The target is the type VI secretion system protein ImpF, from Burkholderiales.

Target sequence: MATLLPHAIAPLFERLCADADAPVDSAALDERGLQASIGRELARLLNSRSRLDFEAFERRELTVLDYGLPDFSALSTRSGEDLERLRRAVQRAIARYEPRLQHPRIRIEPAAGTARARIRIEAAISLGLTLRPVQFEIAADPHVLPAEEVS

Starting minibinder sequence: GISEDIIEMILLFLRAINLMEDGLSENEAIRKVRKSRKKFSNKELAKELAKYEKKNGKKTSDFSKMSREEILELLAEYYGDEARKYNYSYVQ

Folding the sequences together gives this model.
Amino acid sequence: MATLLPHAIAPLFERLCADADAPVDSAALDERGLQASIGRELARLLNSRSRLDFEAFERRELTVLDYGLPDFSALSTRSGEDLERLRRAVQRAIARYEPRLQHPRIRIEPAAGTARARIRIEAAISLGLTLRPVQFEIAADPHVLPAEEVS
Amino acid sequence: GISEDIIEMILLFLRAINLMEDGLSENEAIRKVRKSRKKFSNKELAKELAKYEKKNGKKTSDFSKMSREEILELLAEYYGDEARKYNYSYVQ
């Protein structure tokens, strides 16, 4: 691998979850690969449900056991207070569970015609010695049920 | 309960680490884990918990009286931060 371009190291779990036939030594991520890796993890995080409610999530020291967002199915997308509560939870979740993002700024926008929330994330990533601005838009569905509960 | 995605991450991490401790390179361990369909039994998980407790000077827990959910929660408590390290970038 040439070292003339900045790169990051792929998370071990991505390498463990890849297809059996995929190259194992593709640990290096360029800027596009790093953004894609972070995007996948943000989608997972924001579409997982924490065991904590909003109040506990904001006050407690978060651990791996608390991964995800509090259940927000009861929040009103027309309430500024509810949207701000969700925004703060997203901010905390990203700060705790996706540290590759620096200085994340979060906006919550209701998606027209659906109950889903559109979460806009503006942040920076380090690639070598350079900080690069990045943006993500993640759709979070408040009514996602656990996959293991198939009847 | 704990997120199933988090449990999966921890279990895959443990399989890879155990293989590397057995002498496999990281690439060899990754290849083997990708092809594995093996699940950890409660007995195997208890062995991992006991190893952690001994290495870290903790009193040995009685795992035979714990549910699988309790075992998995303790596993995540013991190994979760280390497993998370590989998913959340080394850039600090």

Every structure here, and everything said about binding, comes from computational prediction rather than measurement.

What happens when the starting design, our template, takes I6K in helix 1 with N87Y and Y88E in helix 4? The candidate is predicted to bind far more weakly. In the template, Ile6 rests against the target's Val64 and Tyr67, Asn87 hydrogen-bonds to the backbone of target Phe13, and Tyr88 lies against target Pro99. The candidate cannot be placed reliably on the target. Putting charges at nonpolar contacts and replacing a hydrogen-bonding amide could each be costly, but their effects cannot be separated.

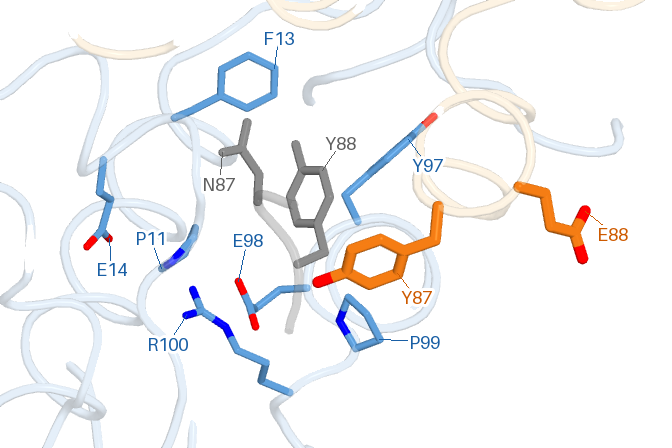
N87Y and Y88E, overlaid on the template's pose near target Phe13 and Pro99, with old side chains gray, new ones orange and target residues blue. In every panel, a dashed line is a polar contact in that particular model; the text counts only contacts that most of the models share.

How do E26L and R34Y in helix 2 fare alongside A76V in helix 4? The candidate scores far below the template. The binder's Glu26 forms a salt bridge with target Arg15, its Arg34 hydrogen-bonds to the backbone of target Arg15 and Ala22, and its Ala76 touches target Leu65. After the swaps, the binding position is uncertain. Leucine cannot make a salt bridge and tyrosine lacks arginine's spread of hydrogen-bond donors, so either may contribute.

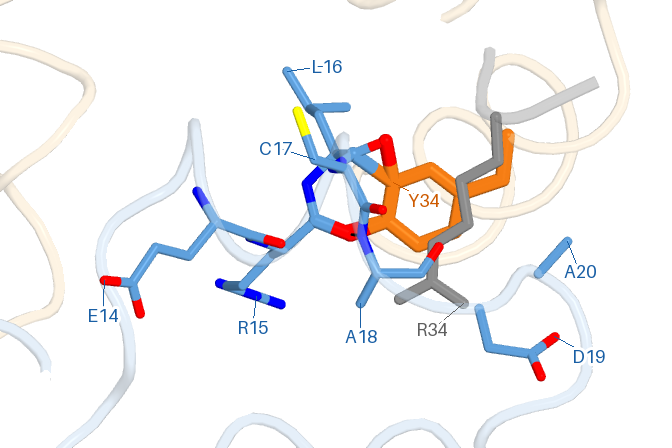
R34Y beside target residues Glu14 to Ala20.

What about N87M, S89R and Q92F, near the binder's C-terminus? This is a poorer predicted binder, with no dependable placement. In the template, Ser89 has no consistent partner and Gln92 only grazes target Pro99. Losing Asn87's hydrogen bond to the target backbone is therefore a plausible cause, though the bulkier neighbours might also interfere.

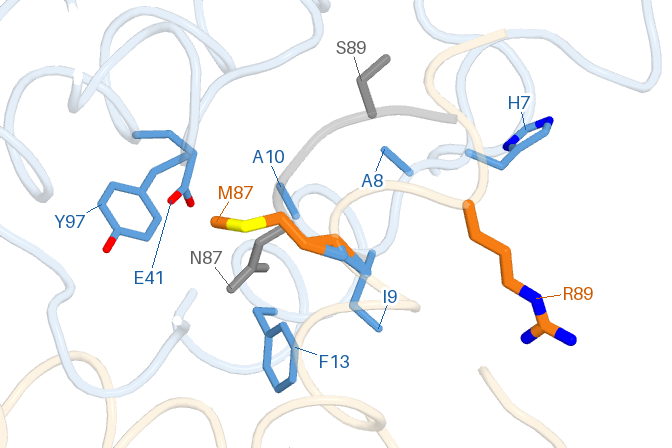
N87M and S89R with target Ile9, Phe13 and Tyr97.

Suppose helix 1 takes L12I and helix 2 takes I30K: what follows? The candidate is expected to be a much weaker binder. The binder's Leu12 meets target Phe13, while its Ile30 nestles among target Leu12, Arg15, Leu16 and Val24. No clear arrangement emerges for the candidate. A positive lysine seems ill suited to a largely greasy site beside an arginine, although the altered branching at position 12 may share the blame.

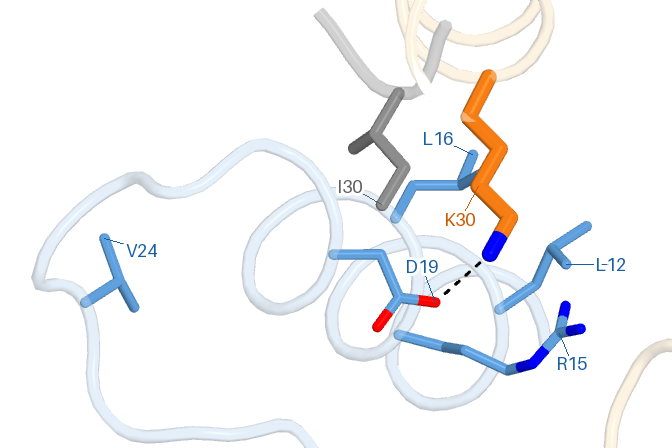
I30K among target Leu12, Arg15, Leu16 and Val24.

What do A83L and Y90D do in helix 4? The candidate scores about level with the template. Leu83 reaches target Val64, where alanine had no regular contact, and Asp90 stays against target Ile9 while adding a hydrogen bond to its backbone. Elsewhere, the binder's Glu73, Arg84 and Tyr88 pick up contacts with target Leu65, Pro99 and the Tyr97 backbone, respectively. Extra contacts need not bring a predicted gain, and the template stays.

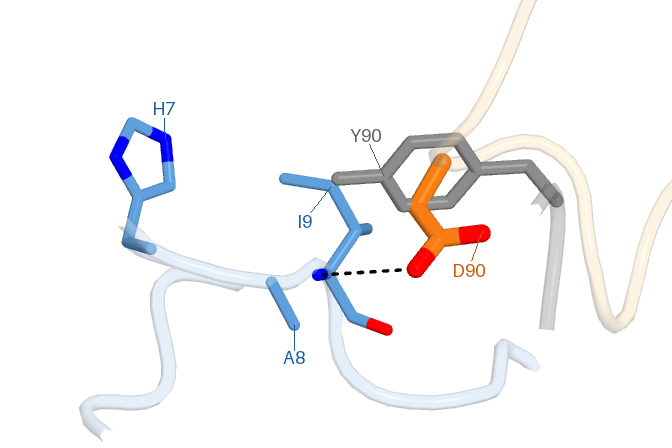
Y90D beside target His7, Ala8 and Ile9.

How does M9G in helix 1 combine with R84I and Y86F in helix 4? The modelled interface deteriorates sharply, leaving the binder's position unresolved. In the template, Met9 lies against target Phe13 and Arg44, Tyr86 touches target Leu12, and Arg84 sits near the like-charged target Arg96. Glycine removes a whole side chain and tends to loosen helices, making it a reasonable suspect, but this candidate cannot single it out.

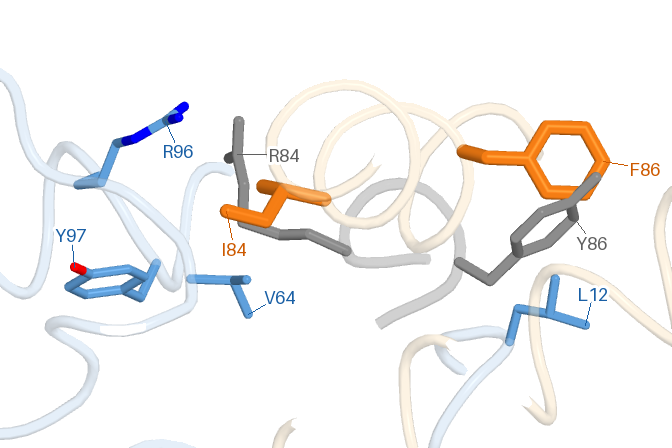
R84I and Y86F with target Leu12, Val64, Arg96 and Tyr97.

What does R34V do on its own, in helix 2? The candidate is a far poorer predicted binder, with no trustworthy placement. Besides hydrogen-bonding to the target backbone, the template's Arg34 runs alongside target Ala18 and Ala20. Valine is short and its side chain donates no hydrogen bonds, so it presumably cannot hold this loop.

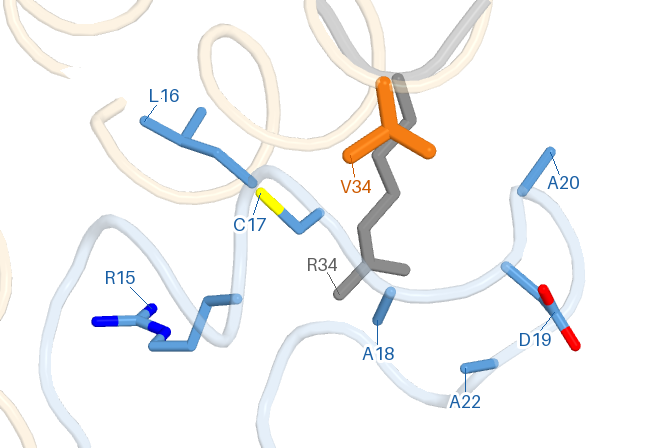
R34V, overlaid on the template's pose, beside target Arg15, Ala18, Ala20 and Ala22.

And R34L, paired with E4Q in helix 1? The candidate is predicted to bind much more weakly, and its position is again unclear. The template's Glu4 sits against target Glu148, so a neutral glutamine could ease repulsion. Any such benefit is hidden, probably because leucine, like valine, cannot supply Arg34's hydrogen bonds.

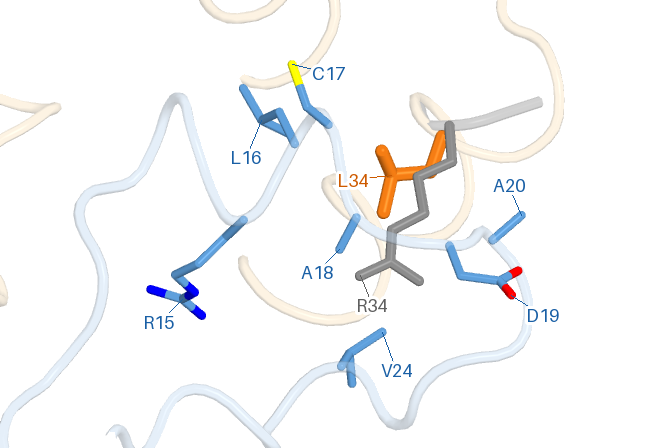
R34L near target Arg15, Ala18, Ala20 and Val24.

What comes of F13Y in helix 1 with N27H in helix 2? Predicted binding is essentially unchanged, so the template is kept. The binder's new Tyr13 meets target Phe13 as its phenylalanine did. Its His27 keeps the contact with target Val24 but drops asparagine's hydrogen bond to target Arg15, which suggests that this bond is dispensable.

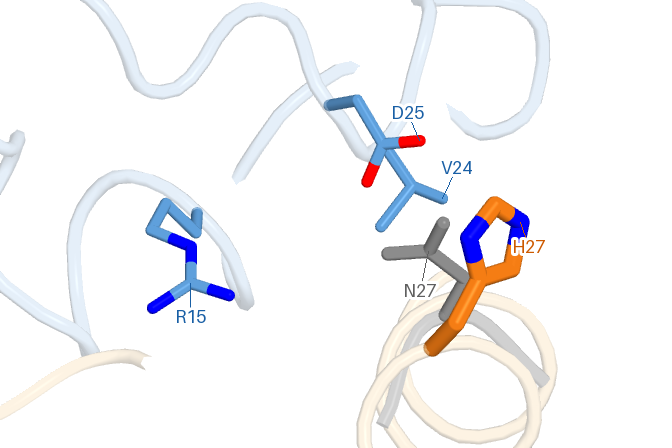
N27H with target Arg15, Val24 and Asp25.

What is the effect of V91Y, at the end of helix 4? The candidate scores about the same as the template and is not adopted. Neither valine nor tyrosine engages the target consistently here, and the neighbouring Tyr90 loses touch with target Ile9. The larger ring appears to find no partner in this setting.

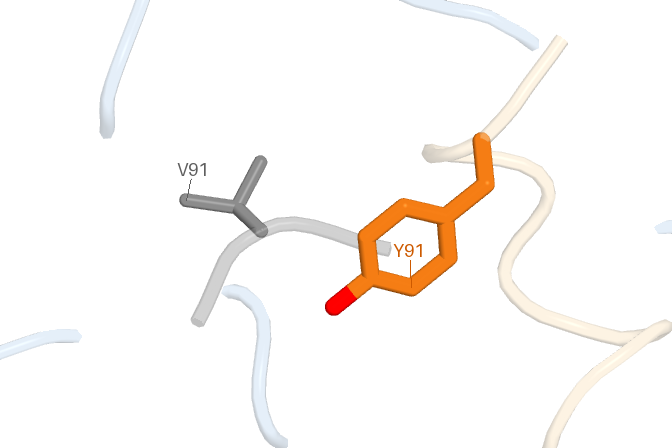
V91Y, with the template overlaid on the new pose and no target residue near enough to draw.

How do G1E at the N-terminus and D5I in helix 1 turn out? The modelled interface holds roughly steady, and the template remains. Binder position 1 only brushes target Arg51, before and after. Ile5 still leans on target Arg44 but cannot form aspartate's salt bridge with it. That charge pair thus seems replaceable, perhaps because nonpolar contact makes up for it.

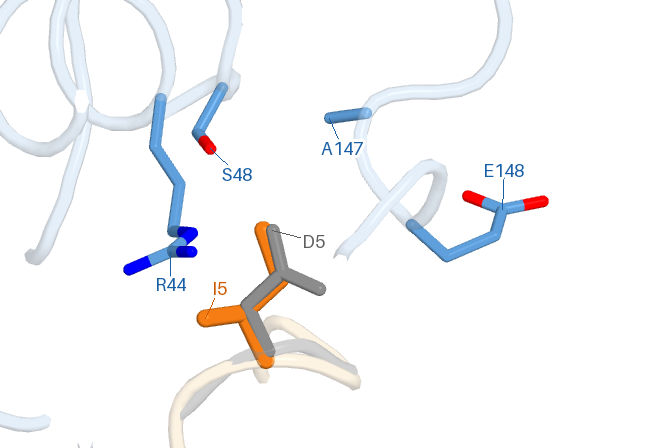
D5I near target Arg44, Ser48 and Glu148.

What if I6K in helix 1 comes with N87L and Y88R in helix 4? The candidate is expected to be a far weaker binder and has no reliable placement. Lysine again replaces the isoleucine facing target Val64 and Tyr67, leucine cannot copy Asn87's side-chain hydrogen bond, and Arg88 would bring a positive charge near target Arg100. Since these same positions changed together before, their individual importance remains open.

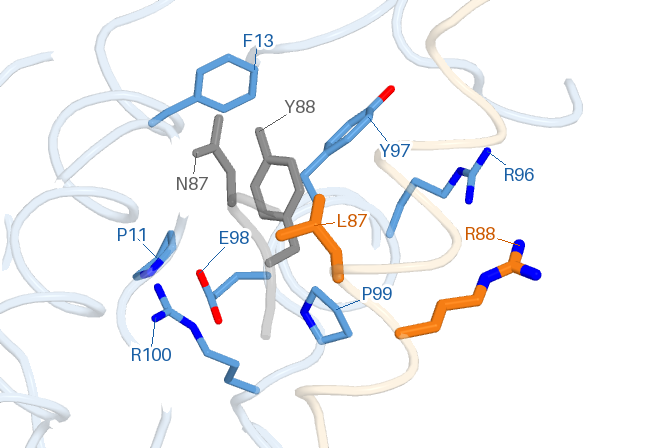
N87L and Y88R, overlaid on the template's pose, near target Phe13, Pro99 and Arg100.

Where does R34K, alone in helix 2, leave the design? It scores below the template, though the drop is less severe than with valine. The binding position is still uncertain. Lysine keeps the charge, but its amine probably cannot span the backbone of target Arg15 and Ala22 as arginine's broad guanidinium group does. Taken together, the swaps here suggest that hydrogen-bond geometry matters as well as charge.

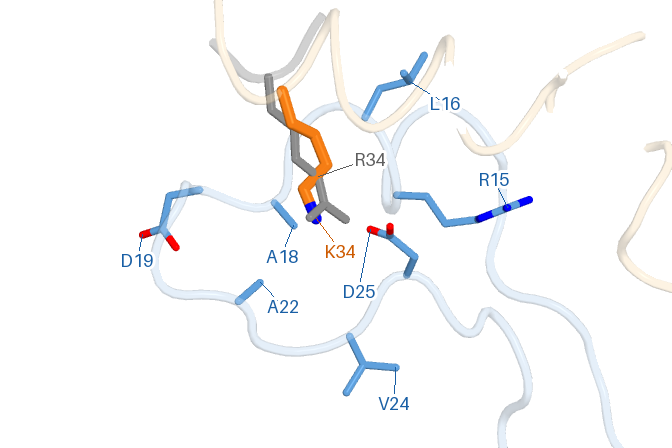
R34K beside target Arg15, Ala18, Asp19 and Ala22.

What happens with just I30Y in helix 2? The modelled interface deteriorates greatly, and the binder finds no well-defined position. Tyrosine may be too large, and its tip too polar, for the space that Ile30 fills among target Leu12, Arg15, Leu16 and Val24. Along with the earlier lysine candidate, this points to a site that prefers a compact nonpolar side chain.

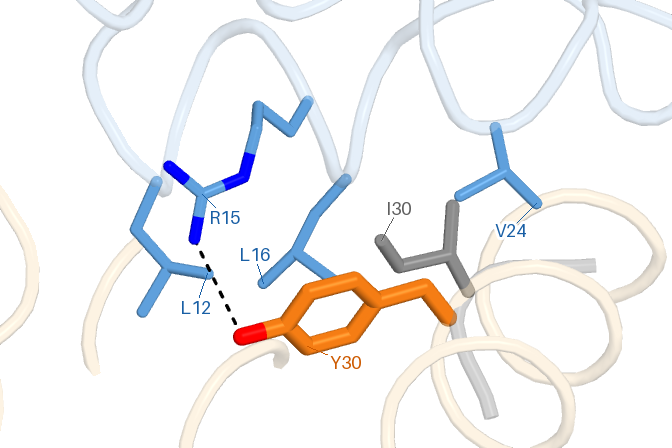
I30Y among target Leu12, Arg15, Leu16 and Val24.

How does D5Y fare by itself in helix 1? The candidate is predicted to bind more tightly and becomes the template. Tyr5 gives up the salt bridge to target Arg44 while staying against that residue, extends to target Phe13 and Tyr67, and hydrogen-bonds to target Glu41. The binder's Asn27 loses its bond to target Arg15. Isoleucine at position 5 met only Arg44 and brought no gain, so the benefit probably comes from the ring's reach and its hydroxyl.

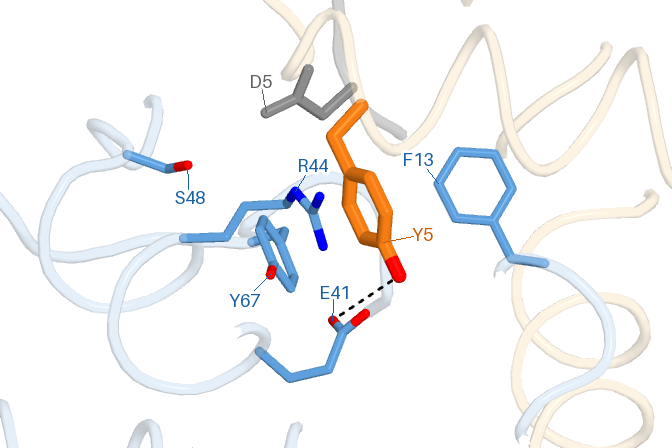
D5Y with target Phe13, Glu41, Arg44 and Tyr67.

With Tyr5 in place, what do E8L in helix 1 and V91Y in helix 4 do? The candidate is a better predicted binder, and both swaps join the template. Leu8 keeps glutamate's contact with target Phe13, offering it a more suitable nonpolar surface, and also reaches target Val150. Tyr91 now lies against target Arg100 and hydrogen-bonds to the backbone of target Ile9. Elsewhere, the binder's Asn27 regains its bond, while its Asp81 and Asn87 lose contacts with target Arg96 and Pro11, respectively. V91Y alone changed little on the earlier template, but it engages the target here, so either swap may contribute.

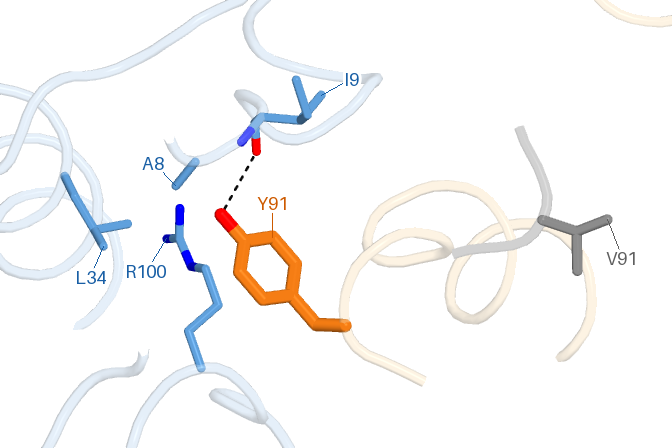
V91Y near target Ala8, Ile9 and Arg100, with the previous template overlaid on the new pose.

What follows from L19F in helix 1, R31K in helix 2 and R84L in helix 4? The modelled interface improves, and the template takes all three. Binder position 19 has no lasting target contact either way, and Lys31 rests on target Val24 as arginine did. By now Arg84 had been touching target Val64 and Tyr97 and hydrogen-bonding to the backbone of target Arg96 and Tyr97, whereas Leu84 merely skims those last two.

The binder's Asp81 recovers its salt bridge to target Arg96, while its Asn27, Arg34 and Tyr91 lose hydrogen bonds to target Arg15 and the backbones of Asp19 and Ile9, respectively. Removing a positive charge beside Arg96 may outweigh these losses, though no swap is tested alone. The earlier R84I candidate also removed that charge, but its other swaps could have masked any benefit.

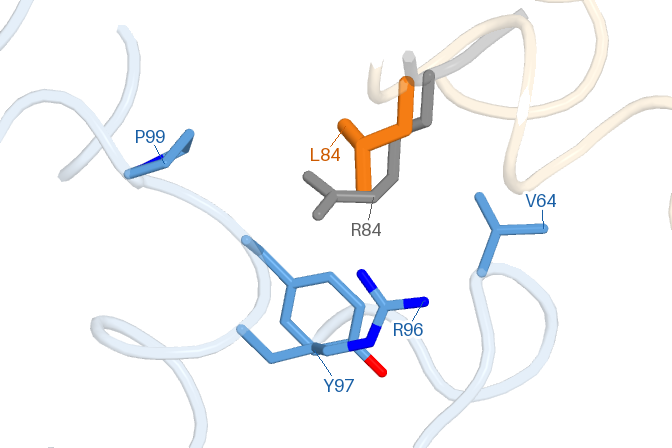
R84L near target Val64, Arg96, Tyr97 and Pro99.

What do L8V and M9I do together in helix 1? The candidate scores far below the template, which is retained. Both positions still meet target Phe13, and Val8 also touches target Val150, so the contacts do not explain the drop. One possibility is that adjacent beta-branched residues strain the helix or fit the aromatic ring less snugly.

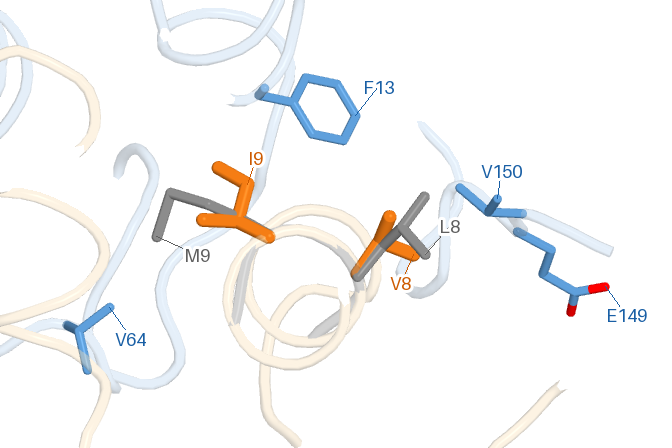
L8V and M9I with target Phe13, Val64 and Val150.

The best design overall carries D5Y, E8L, L19F, R31K, R84L and V91Y. It is expected to be a much stronger binder than the starting design, and its interface is modelled with confidence.

Final sequence: GISEYIILMILLFLRAINFMEDGLSENEAIKKVRKSRKKFSNKELAKELAKYEKKNGKKTSDFSKMSREEILELLAEYYGDEALKYNYSYYQ

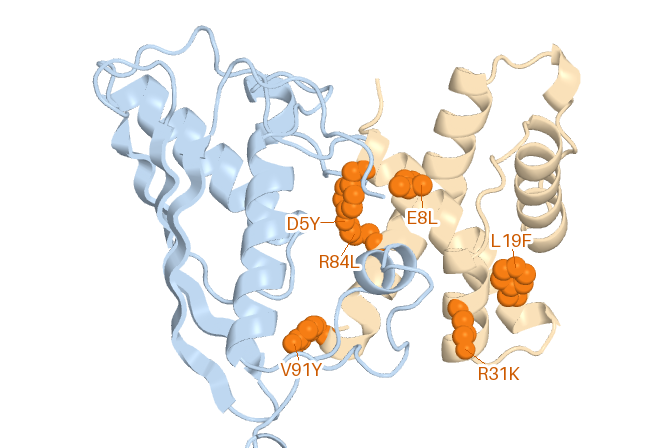
The final complex, with the target pale blue, the binder pale orange and the side chains changed from the start shown as orange spheres.

What, then, does this target want from a binder? The predictions favor a nonpolar helix 1 face around target Phe13, with leucines at binder positions 8 and 12, methionine at 9, and a tyrosine at 5 that also reaches target Glu41 and Tyr67. On helix 2, they favor a compact isoleucine at 30 against target Leu12 and Leu16, and arginine at 34 to hydrogen-bond with the target backbone. Positions 5, 30 and 34 have the clearest evidence, since each was changed alone.

More tentatively, the predictions favor keeping Ile6 against target Val64 and Tyr67, Glu26 paired with target Arg15, Asn87 bonded to the target backbone, and Tyr88 against target Pro99. Near target Arg96, they lean toward the binder's acidic Asp81 with an uncharged residue at 84. They argue against replacing Arg34, even with lysine, against a bulky ring or a charge at 30, against charges at 6 and 88, and against putting beta-branched residues at both 8 and 9.